# An antibody Fv against a PadR-family regulator

The starting design is an antibody Fv modelled across helices and strands of its target, a bacterial transcription regulator containing a PadR N-terminal domain. Nothing here is measured in a lab: structures and outcomes alike are computed predictions.

Target: MKNHRELLKGSTDHLLLSLIEQEPTYGYQLIKEIGKRSGGYFQFKESTLYPALHRLENEGFIEGKWERLPNGQERRYYYLTESGRRVLNEKRNEWLGFSAAVNLVIEPVKVSEGVKF

Starting design: VH: QVQLVQSGAEVKKPGSSVKVSCKASGYTFTNYGISWVRQAPGQGLEWIGGIDTSSGITNYNAKFQGRVTITVDKSTTTAYMELSSLRSEDTAVYFCARGVGRDSFEYMGVWGQGTTVTVSS VL: DIQMTQSPSSLSASVGDRVTITCKASQSVYAELAWYQQKPGKAPKFLIYVASTLHSGVPDRFSGSGSGTDFTLTISSLQPEDFATYFCQQEELLPLTFGQGTKLEIK

Folding the sequences together gives this model.
Amino acid sequence: MKNHRELLKGSTDHLLLSLIEQEPTYGYQLIKEIGKRSGGYFQFKESTLYPALHRLENEGFIEGKWERLPNGQERRYYYLTESGRRVLNEKRNEWLGFSAAVNLVIEPVKVSEGVKF
Amino acid sequence: QVQLVQSGAEVKKPGSSVKVSCKASGYTFTNYGISWVRQAPGQGLEWIGGIDTSSGITNYNAKFQGRVTITVDKSTTTAYMELSSLRSEDTAVYFCARGVGRDSFEYMGVWGQGTTVTVSS
Amino acid sequence: DIQMTQSPSSLSASVGDRVTITCKASQSVYAELAWYQQKPGKAPKFLIYVASTLHSGVPDRFSGSGSGTDFTLTISSLQPEDFATYFCQQEELLPLTFGQGTKLEIK
Repeated sequence: MKNHRELLKGSTDHLLLSLIEQEPTYGYQLIKEIGKRSGGYFQFKESTLYPALHRLENEGFIEGKWERLPNGQERRYYYLTESGRRVLNEKRNEWLGFSAAVNLVIEPVKVSEGVKF
Repeated sequence: QVQLVQSGAEVKKPGSSVKVSCKASGYTFTNYGISWVRQAPGQGLEWIGGIDTSSGITNYNAKFQGRVTITVDKSTTTAYMELSSLRSEDTAVYFCARGVGRDSFEYMGVWGQGTTVTVSS
Repeated sequence: DIQMTQSPSSLSASVGDRVTITCKASQSVYAELAWYQQKPGKAPKFLIYVASTLHSGVPDRFSGSGSGTDFTLTISSLQPEDFATYFCQQEELLPLTFGQGTKLEIK
């Protein structure tokens, strides 16, 4: 549980920053998109994901801006900052290295050229 | 220590304007937004508007659009709220507040002491 | 505008009691909700944000819960200094809006 929690924490930040890098978005859309793209593996509660978003904002990795929607309402959208981009690249590299190392141990079969990690 | 200090109480006639100041200290002024909120006697809290202190971009409650101007002076780390065409129902305590989050005003983590504005003939 | 409705409007309780204040939004605000405490003649004090995260320095007898439209502030063991009016506030859409307040009176 303790180790799972730490892995989940790092994954949450990585997932949020990665989606925000692809396109500016808002909290509910992030929940929907993570759930959809993970095939239901990640089903974050609003009470878990929203505090993570505000933490990333307070740390300066994302920036919230009030955007006017077509219906005239103003909603807060998150944008990746330059420091957020650097952190995302670091986390992405850490994940790629970690997953490659794990796969070398637990996957007994080498896949031919063009293997993705 | 993070502090917001507001200008003193004002007594105004209907039809006039008031400009309340909010002097910030103890933090990097341009890293946080400022909100203005008022409270009429015996009433709840009403958000007037907010400002991104770095860019100067403002968002106003439509209820006050056309009568309110929120500005900042970065050199004196002071925010201002000016309300024009005053009416008796504008009698309230006016607060400035600093956002908790970077570049934000919506979670109001630090508040000024309040400025009483009384509008009467 | 998103309307925030608190209940009860007021309540009386004894020191040591568990008290619960509710806040209902006219539409989903997801988890974008804050709680403030205001004592007479003073500025509001920030307690909780994103529905359940305690602000620095807030005693752990305060807790928040909920998402969507229904939110709760709980004081697990009421202290004399908790006499105040409590406000919820949504920050999902502009204009930012507050509940009408809940006055907590200590016997």

Numbering is sequential along each chain. Binder residues are marked heavy-chain or light-chain.

CDR-L1 and CDR-L2 cover the helical surface around target Tyr50 and His54. CDR-L3 follows the strand from target Gln73 to Arg75 and meets CDR-H3 at target Trp66. Each step compares one mutation with the baseline, the best design so far, which changes only where stated.

## CDR-H3 at the target's strands

Step 1. Is predicted binding enhanced by heavy-chain Glu106 to Gln?

Result: Yes, enhanced, and this becomes the baseline. Gln still rests against target Trp66 and Arg76, trading a salt bridge with Arg76 for a hydrogen bond. Removing a negative charge near target Glu57 may outweigh that trade. Heavy-chain Asn59 and Arg102 also gain contacts with target Trp66 and Asn58, respectively.

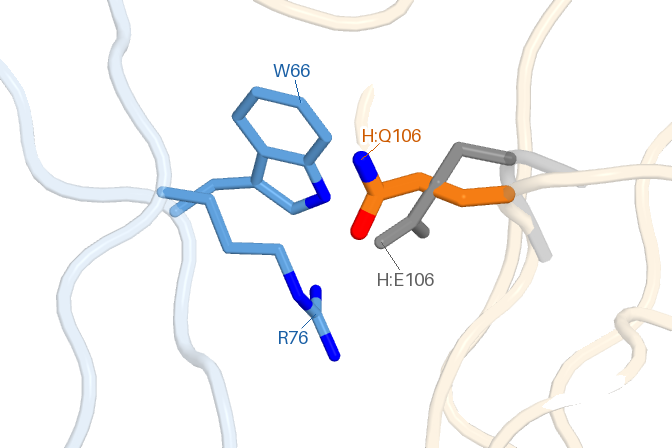
Heavy-chain Glu106 (gray) to Gln (orange), with target Trp66 and Arg76 (blue). In every panel, a dashed line is a polar contact in that particular model; the text goes by what most predictions agree on, which may be fewer bonds.

## CDR-L3 and CDR-L2

Step 2. Would light-chain Leu94 to Tyr likely compromise the binder's hold?

Result: Yes, severely, by prediction. Leu nestles against target Trp66 and Glu74, forming a backbone-to-backbone hydrogen bond with the latter. With Tyr the complex cannot be modelled reliably, perhaps because the ring is too bulky.

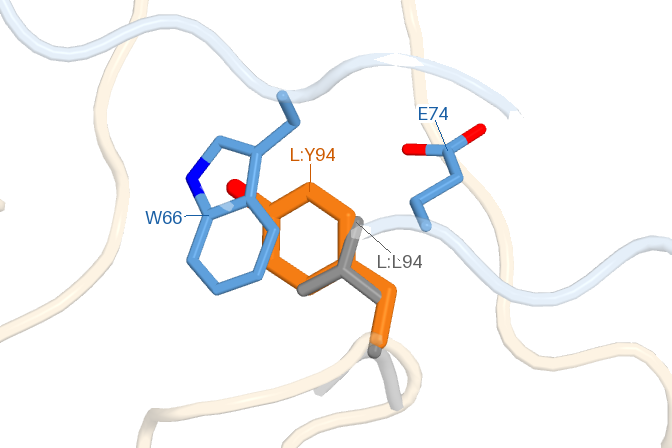
Light-chain Leu94 to Tyr, with target Trp66 and Glu74.

Step 3. Would light-chain Leu94 to Pro be expected to raise or lower binding?

Result: Lower it sharply, most likely. No dependable arrangement emerges. Proline lacks a backbone NH and restricts the loop's shape, either of which could disrupt pairing with target Glu74.

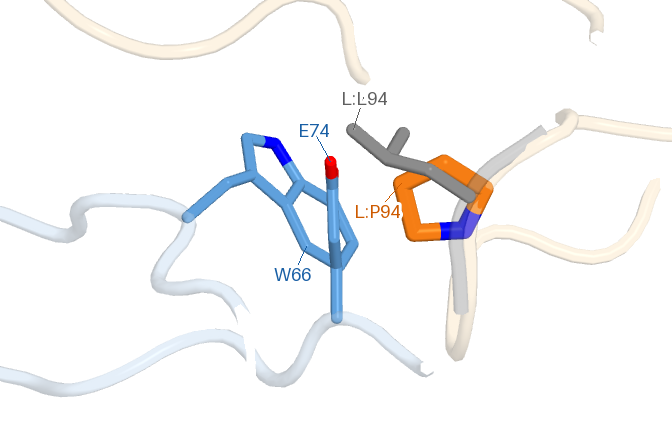
Light-chain Leu94 to Pro, with target Trp66 and Glu74.

Step 4. Is light-chain Leu96 to Val worth pursuing?

Result: Not for predicted binding, which is essentially unchanged. The shorter Val loses steady contact with target Trp66, while light-chain Glu91 gains it, suggesting that this leucine's contact is dispensable.

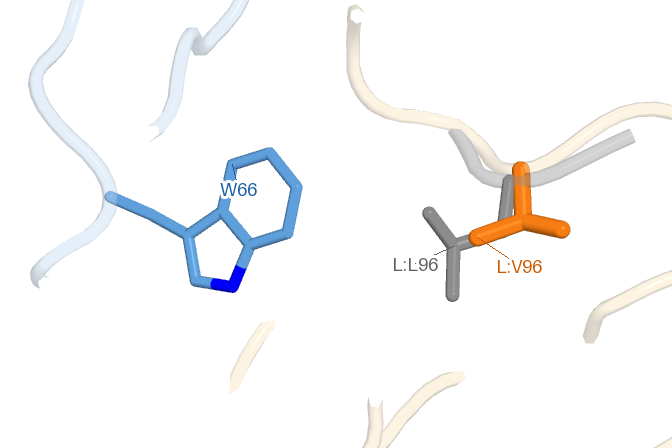
Light-chain Leu96 to Val, with target Trp66.

Step 5. Statement: light-chain Val50 to Ala would impair recognition. True?

Result: Probably true, though the prediction is uncertain. Ala still meets target Tyr50 and Pro51 but no longer reaches His54, which hydrogen-bonds to heavy-chain Tyr107. Heavy-chain Arg102 parts from target Asn58, and light-chain Ser67 from target Glu46, suggesting a looser fit.

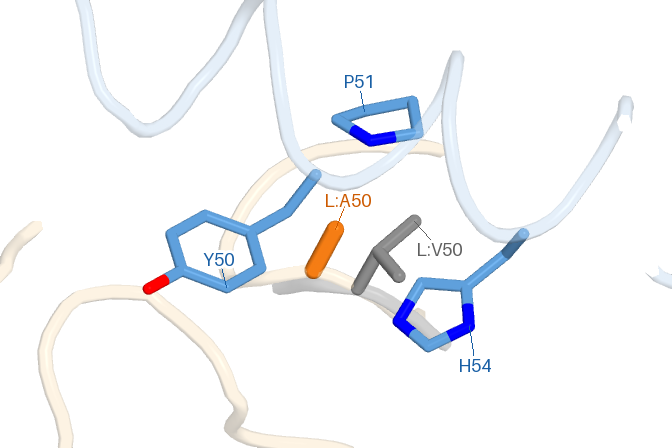
Light-chain Val50 to Ala, with target Tyr50, Pro51 and His54.

Step 6. True or false: light-chain Leu93 to Arg would outperform the baseline?

Result: False, it is predicted to underperform badly. Leu lies against target Gln73 and Arg75, whereas the variant has no clear placement. Its positive charge may repel target Arg75.

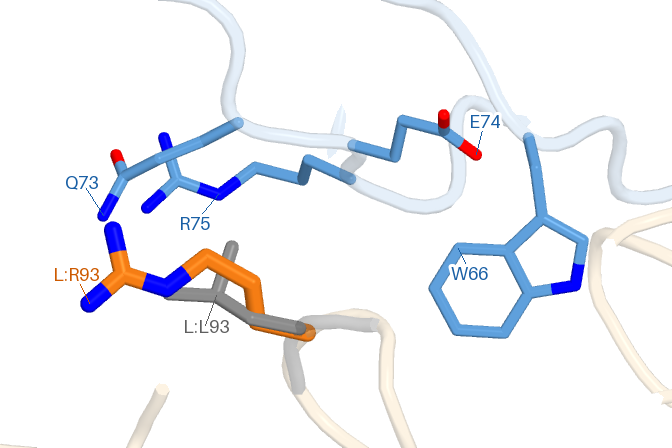
Light-chain Leu93 to Arg, overlaid on the baseline pose, with target Trp66, Gln73, Glu74 and Arg75.

Step 7. Is predicted binding enhanced by light-chain Val50 to Tyr?

Result: No, greatly diminished. Val fits against target Tyr50, Pro51 and His54, but the variant cannot be positioned with confidence. An aromatic ring plausibly overfills this spot.

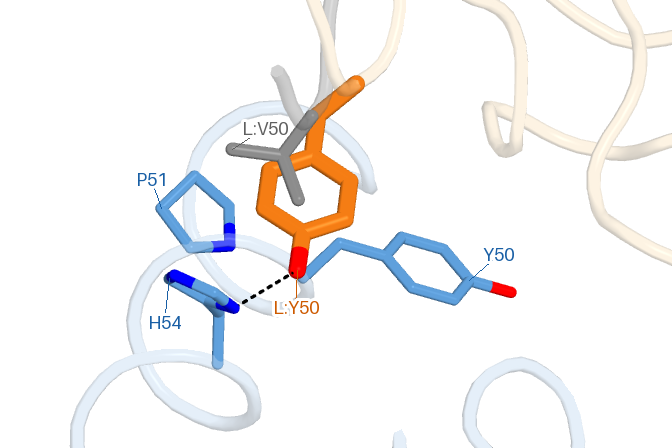
Light-chain Val50 to Tyr, with target Tyr50, Pro51 and His54.

## The CDR3 loops along helix and strand

Step 8. Would heavy-chain Gly101 to Thr likely compromise the binder's hold?

Result: Unlikely; the predicted hold tightens, and Thr joins the baseline. Gly only grazes target Asn58, whereas Thr hydrogen-bonds to target His54 and leans on Glu57. The heavy-chain Arg102 backbone also gains a hydrogen bond to target Asn58. A small polar side chain seems to fill unused space.

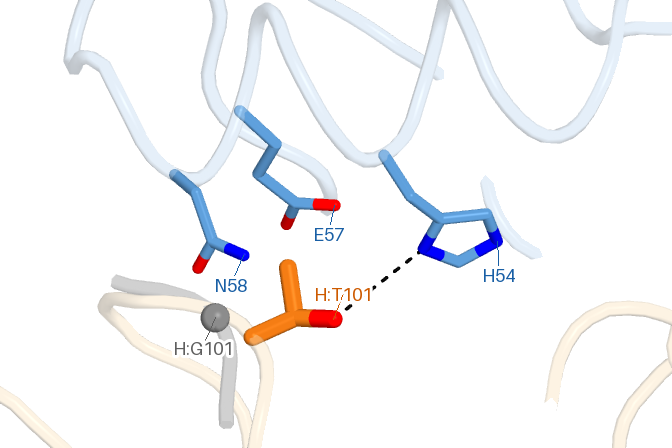
Heavy-chain Gly101 to Thr, with target His54, Glu57 and Asn58.

Step 9. Is light-chain Leu94 to Asn worth pursuing?

Result: No, it is predicted to bind worse. Asn keeps leucine's contacts and adds a hydrogen bond to target Glu74, so contacts alone do not explain the decline. Target Trp66 may prefer a nonpolar neighbor.

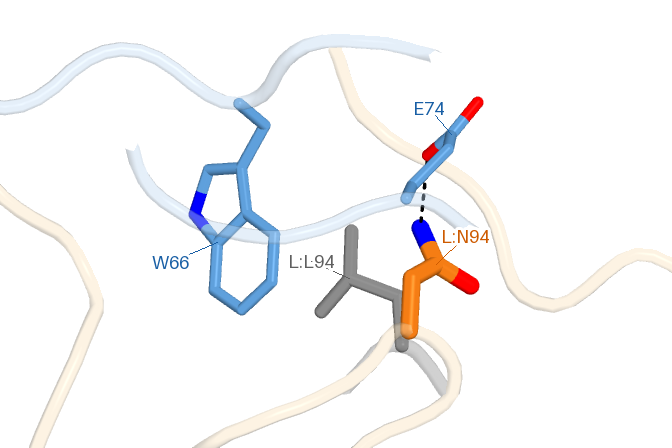
Light-chain Leu94 to Asn, with target Trp66 and Glu74.

Step 10. Would heavy-chain Asp103 to Lys be expected to raise or lower binding?

Result: Raise it, most likely, and Lys enters the baseline. Asp merely brushes target Arg76, while Lys settles against target Glu63. Positive charge presumably suits that acidic neighbor.

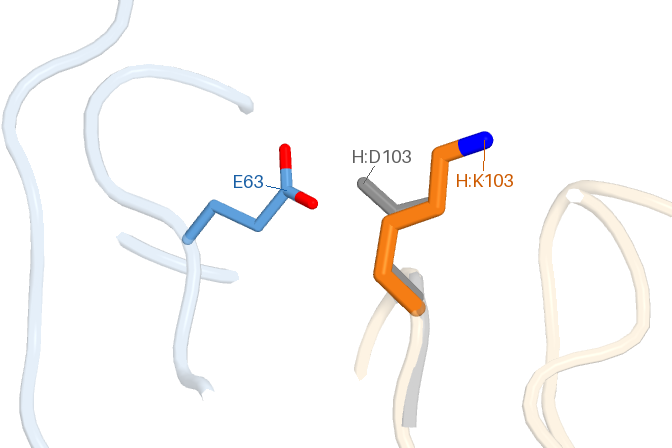
Heavy-chain Asp103 to Lys, with target Glu63.

Step 11. Statement: heavy-chain Gln106 to Glu would impair recognition. True?

Result: True, predicted recognition suffers greatly. Gln contacts target Trp66 and hydrogen-bonds to Arg76; restoring Glu leaves no trustworthy model of the complex. As in step 1, repulsion from target Glu57 is a plausible cause.

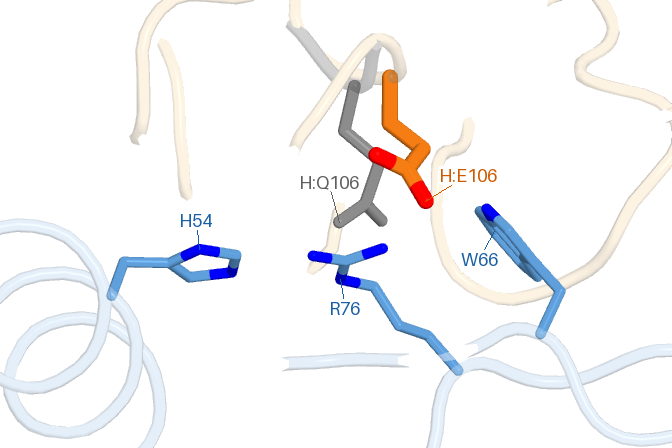
Heavy-chain Gln106 to Glu, overlaid on the baseline pose, with target His54, Trp66 and Arg76.

Step 12. True or false: heavy-chain Phe105 to Asn would outperform the baseline?

Result: False, it is predicted to fall far short. Phe presses against target Trp66, which Asn scarcely reaches. A small amide apparently cannot replace that broad aromatic surface.

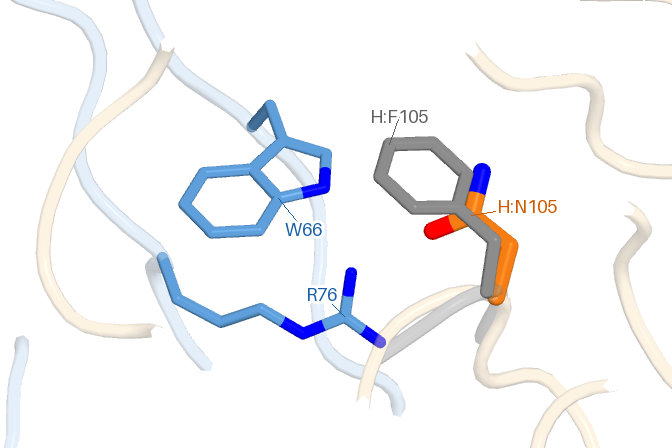
Heavy-chain Phe105 to Asn, with target Trp66 and Arg76.

Step 13. Is predicted binding enhanced by heavy-chain Ser104 to Met?

Result: No, diminished. Met makes fuller contact with target Glu57 and Arg76 than Ser does, but heavy-chain Gln106 loses its hydrogen bond to that arginine. The added bulk may displace a more useful interaction.

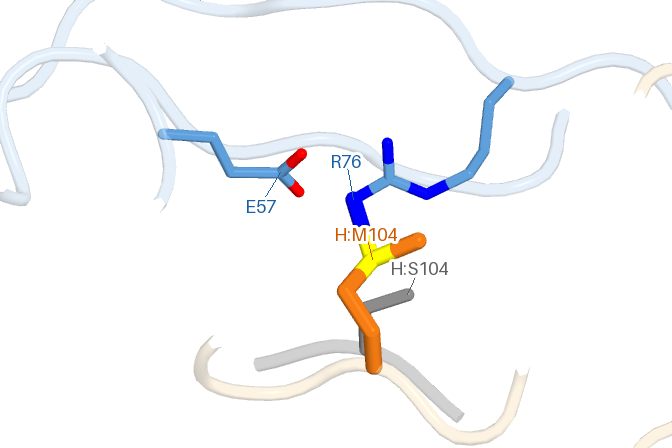
Heavy-chain Ser104 to Met, with target Glu57 and Arg76.

Step 14. Would heavy-chain Lys103 to Glu likely compromise the binder's hold?

Result: Yes, the predicted hold weakens. Contact with target Glu63 gives way to two negative charges close together, and new hydrogen bonds elsewhere apparently fail to compensate. Both Asp and Glu trail Lys here, pointing to charge as the cause.

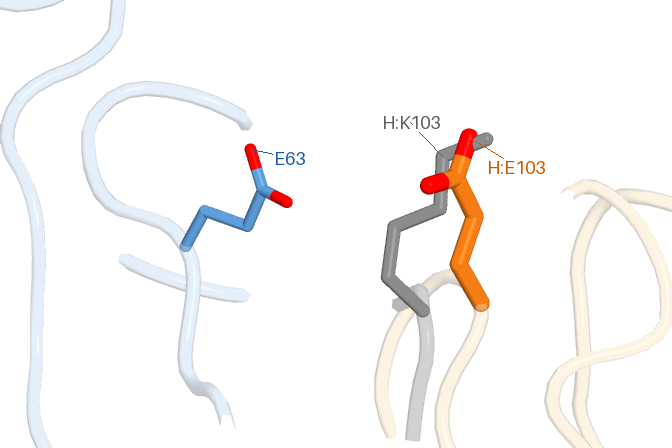
Heavy-chain Lys103 to Glu, with target Glu63.

## Around target Arg75 and the helical face

Step 15. Would light-chain Glu92 to His be expected to raise or lower binding?

Result: Lower it, most likely. The salt bridge to target Arg75 disappears, leaving only glancing contacts. Light-chain Glu32 and Val50 also lose touch with target His54, so the bridge may help seat the light chain.

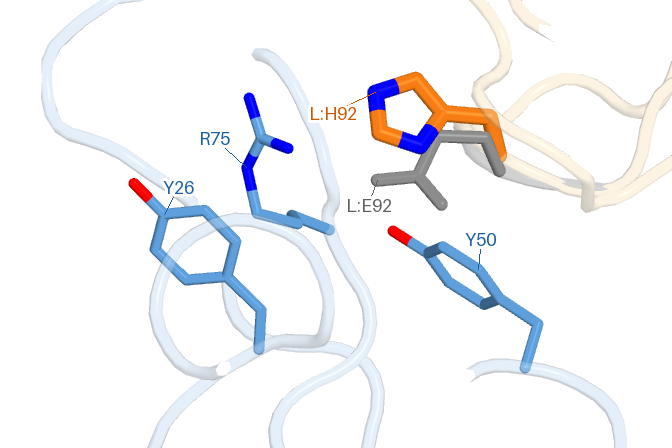
Light-chain Glu92 to His, with target Tyr26, Tyr50 and Arg75.

Step 16. Is light-chain Tyr30 to Leu worth pursuing?

Result: No, its modelled binding is worse. Both side chains touch target Tyr28, Glu46 and Tyr50. Light-chain Ser67 leaves target Glu46, while light-chain Gln27 gains a hydrogen bond to target Gln73. These shifts give no clear explanation, though a flat ring may fit the aromatic patch better.

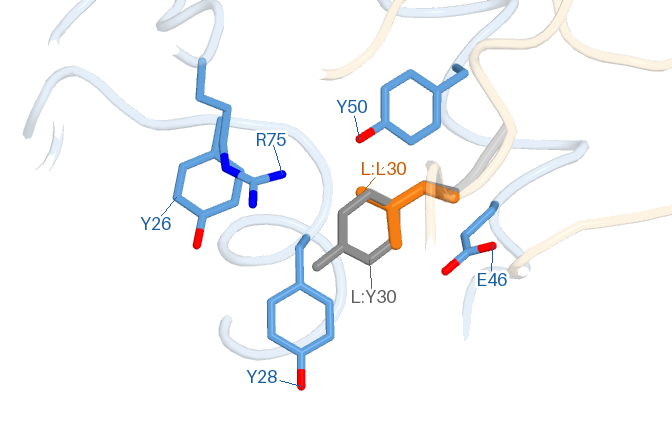
Light-chain Tyr30 to Leu, with target Tyr26, Tyr28, Glu46, Tyr50 and Arg75.

Step 17. Statement: heavy-chain Thr101 to Glu would impair recognition. True?

Result: True, predicted recognition drops steeply. In this baseline Thr rests on target Glu57, without its earlier hydrogen bond. Glu hydrogen-bonds to target His54 and touches Asn58, but brings negative charge near Glu57, which likely outweighs those gains.

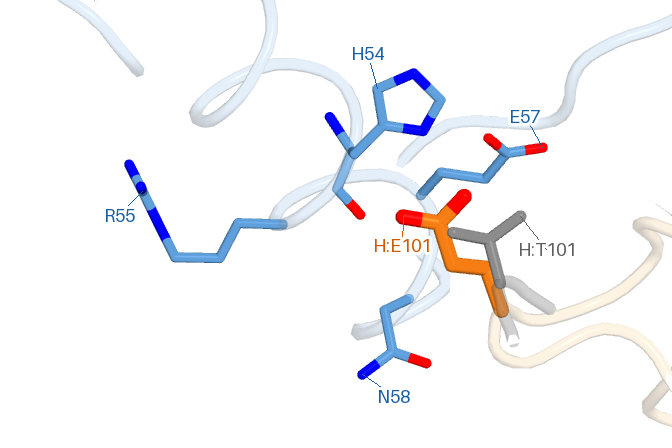
Heavy-chain Thr101 to Glu, with target His54, Arg55, Glu57 and Asn58.

## The whole interface

The best design combines heavy-chain Gly101 to Thr, Asp103 to Lys and Glu106 to Gln. It is predicted to bind far better than the start, with a confidently modelled interface.

Best design: VH: QVQLVQSGAEVKKPGSSVKVSCKASGYTFTNYGISWVRQAPGQGLEWIGGIDTSSGITNYNAKFQGRVTITVDKSTTTAYMELSSLRSEDTAVYFCARGVTRKSFQYMGVWGQGTTVTVSS VL: DIQMTQSPSSLSASVGDRVTITCKASQSVYAELAWYQQKPGKAPKFLIYVASTLHSGVPDRFSGSGSGTDFTLTISSLQPEDFATYFCQQEELLPLTFGQGTKLEIK

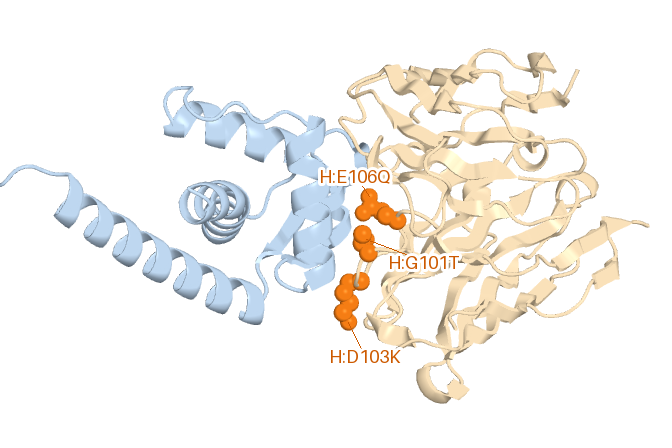
The final complex, with the target pale blue, the binder pale orange and side chains differing from the start as orange spheres.

Near target Glu57 and Glu63, the predictions favor small, polar Thr at heavy-chain 101, positive Lys at 103 and neutral Gln at 106, with compact Ser kept at 104. Acidic residues fare worse at all of the first three positions, whereas light-chain Glu92 suits its place opposite target Arg75.

Nonpolar contacts appear to carry much of the rest: aromatic heavy-chain Phe105 and aliphatic light-chain Leu94 at target Trp66, light-chain Leu93 along the strand, and light-chain Tyr30 and modestly sized Val50 on the helical face. The predictions favor preserving these shapes and the backbone pairing with target Glu74, while avoiding a large ring at light-chain 50 or 94, Pro or Asn at 94, and Arg at 93.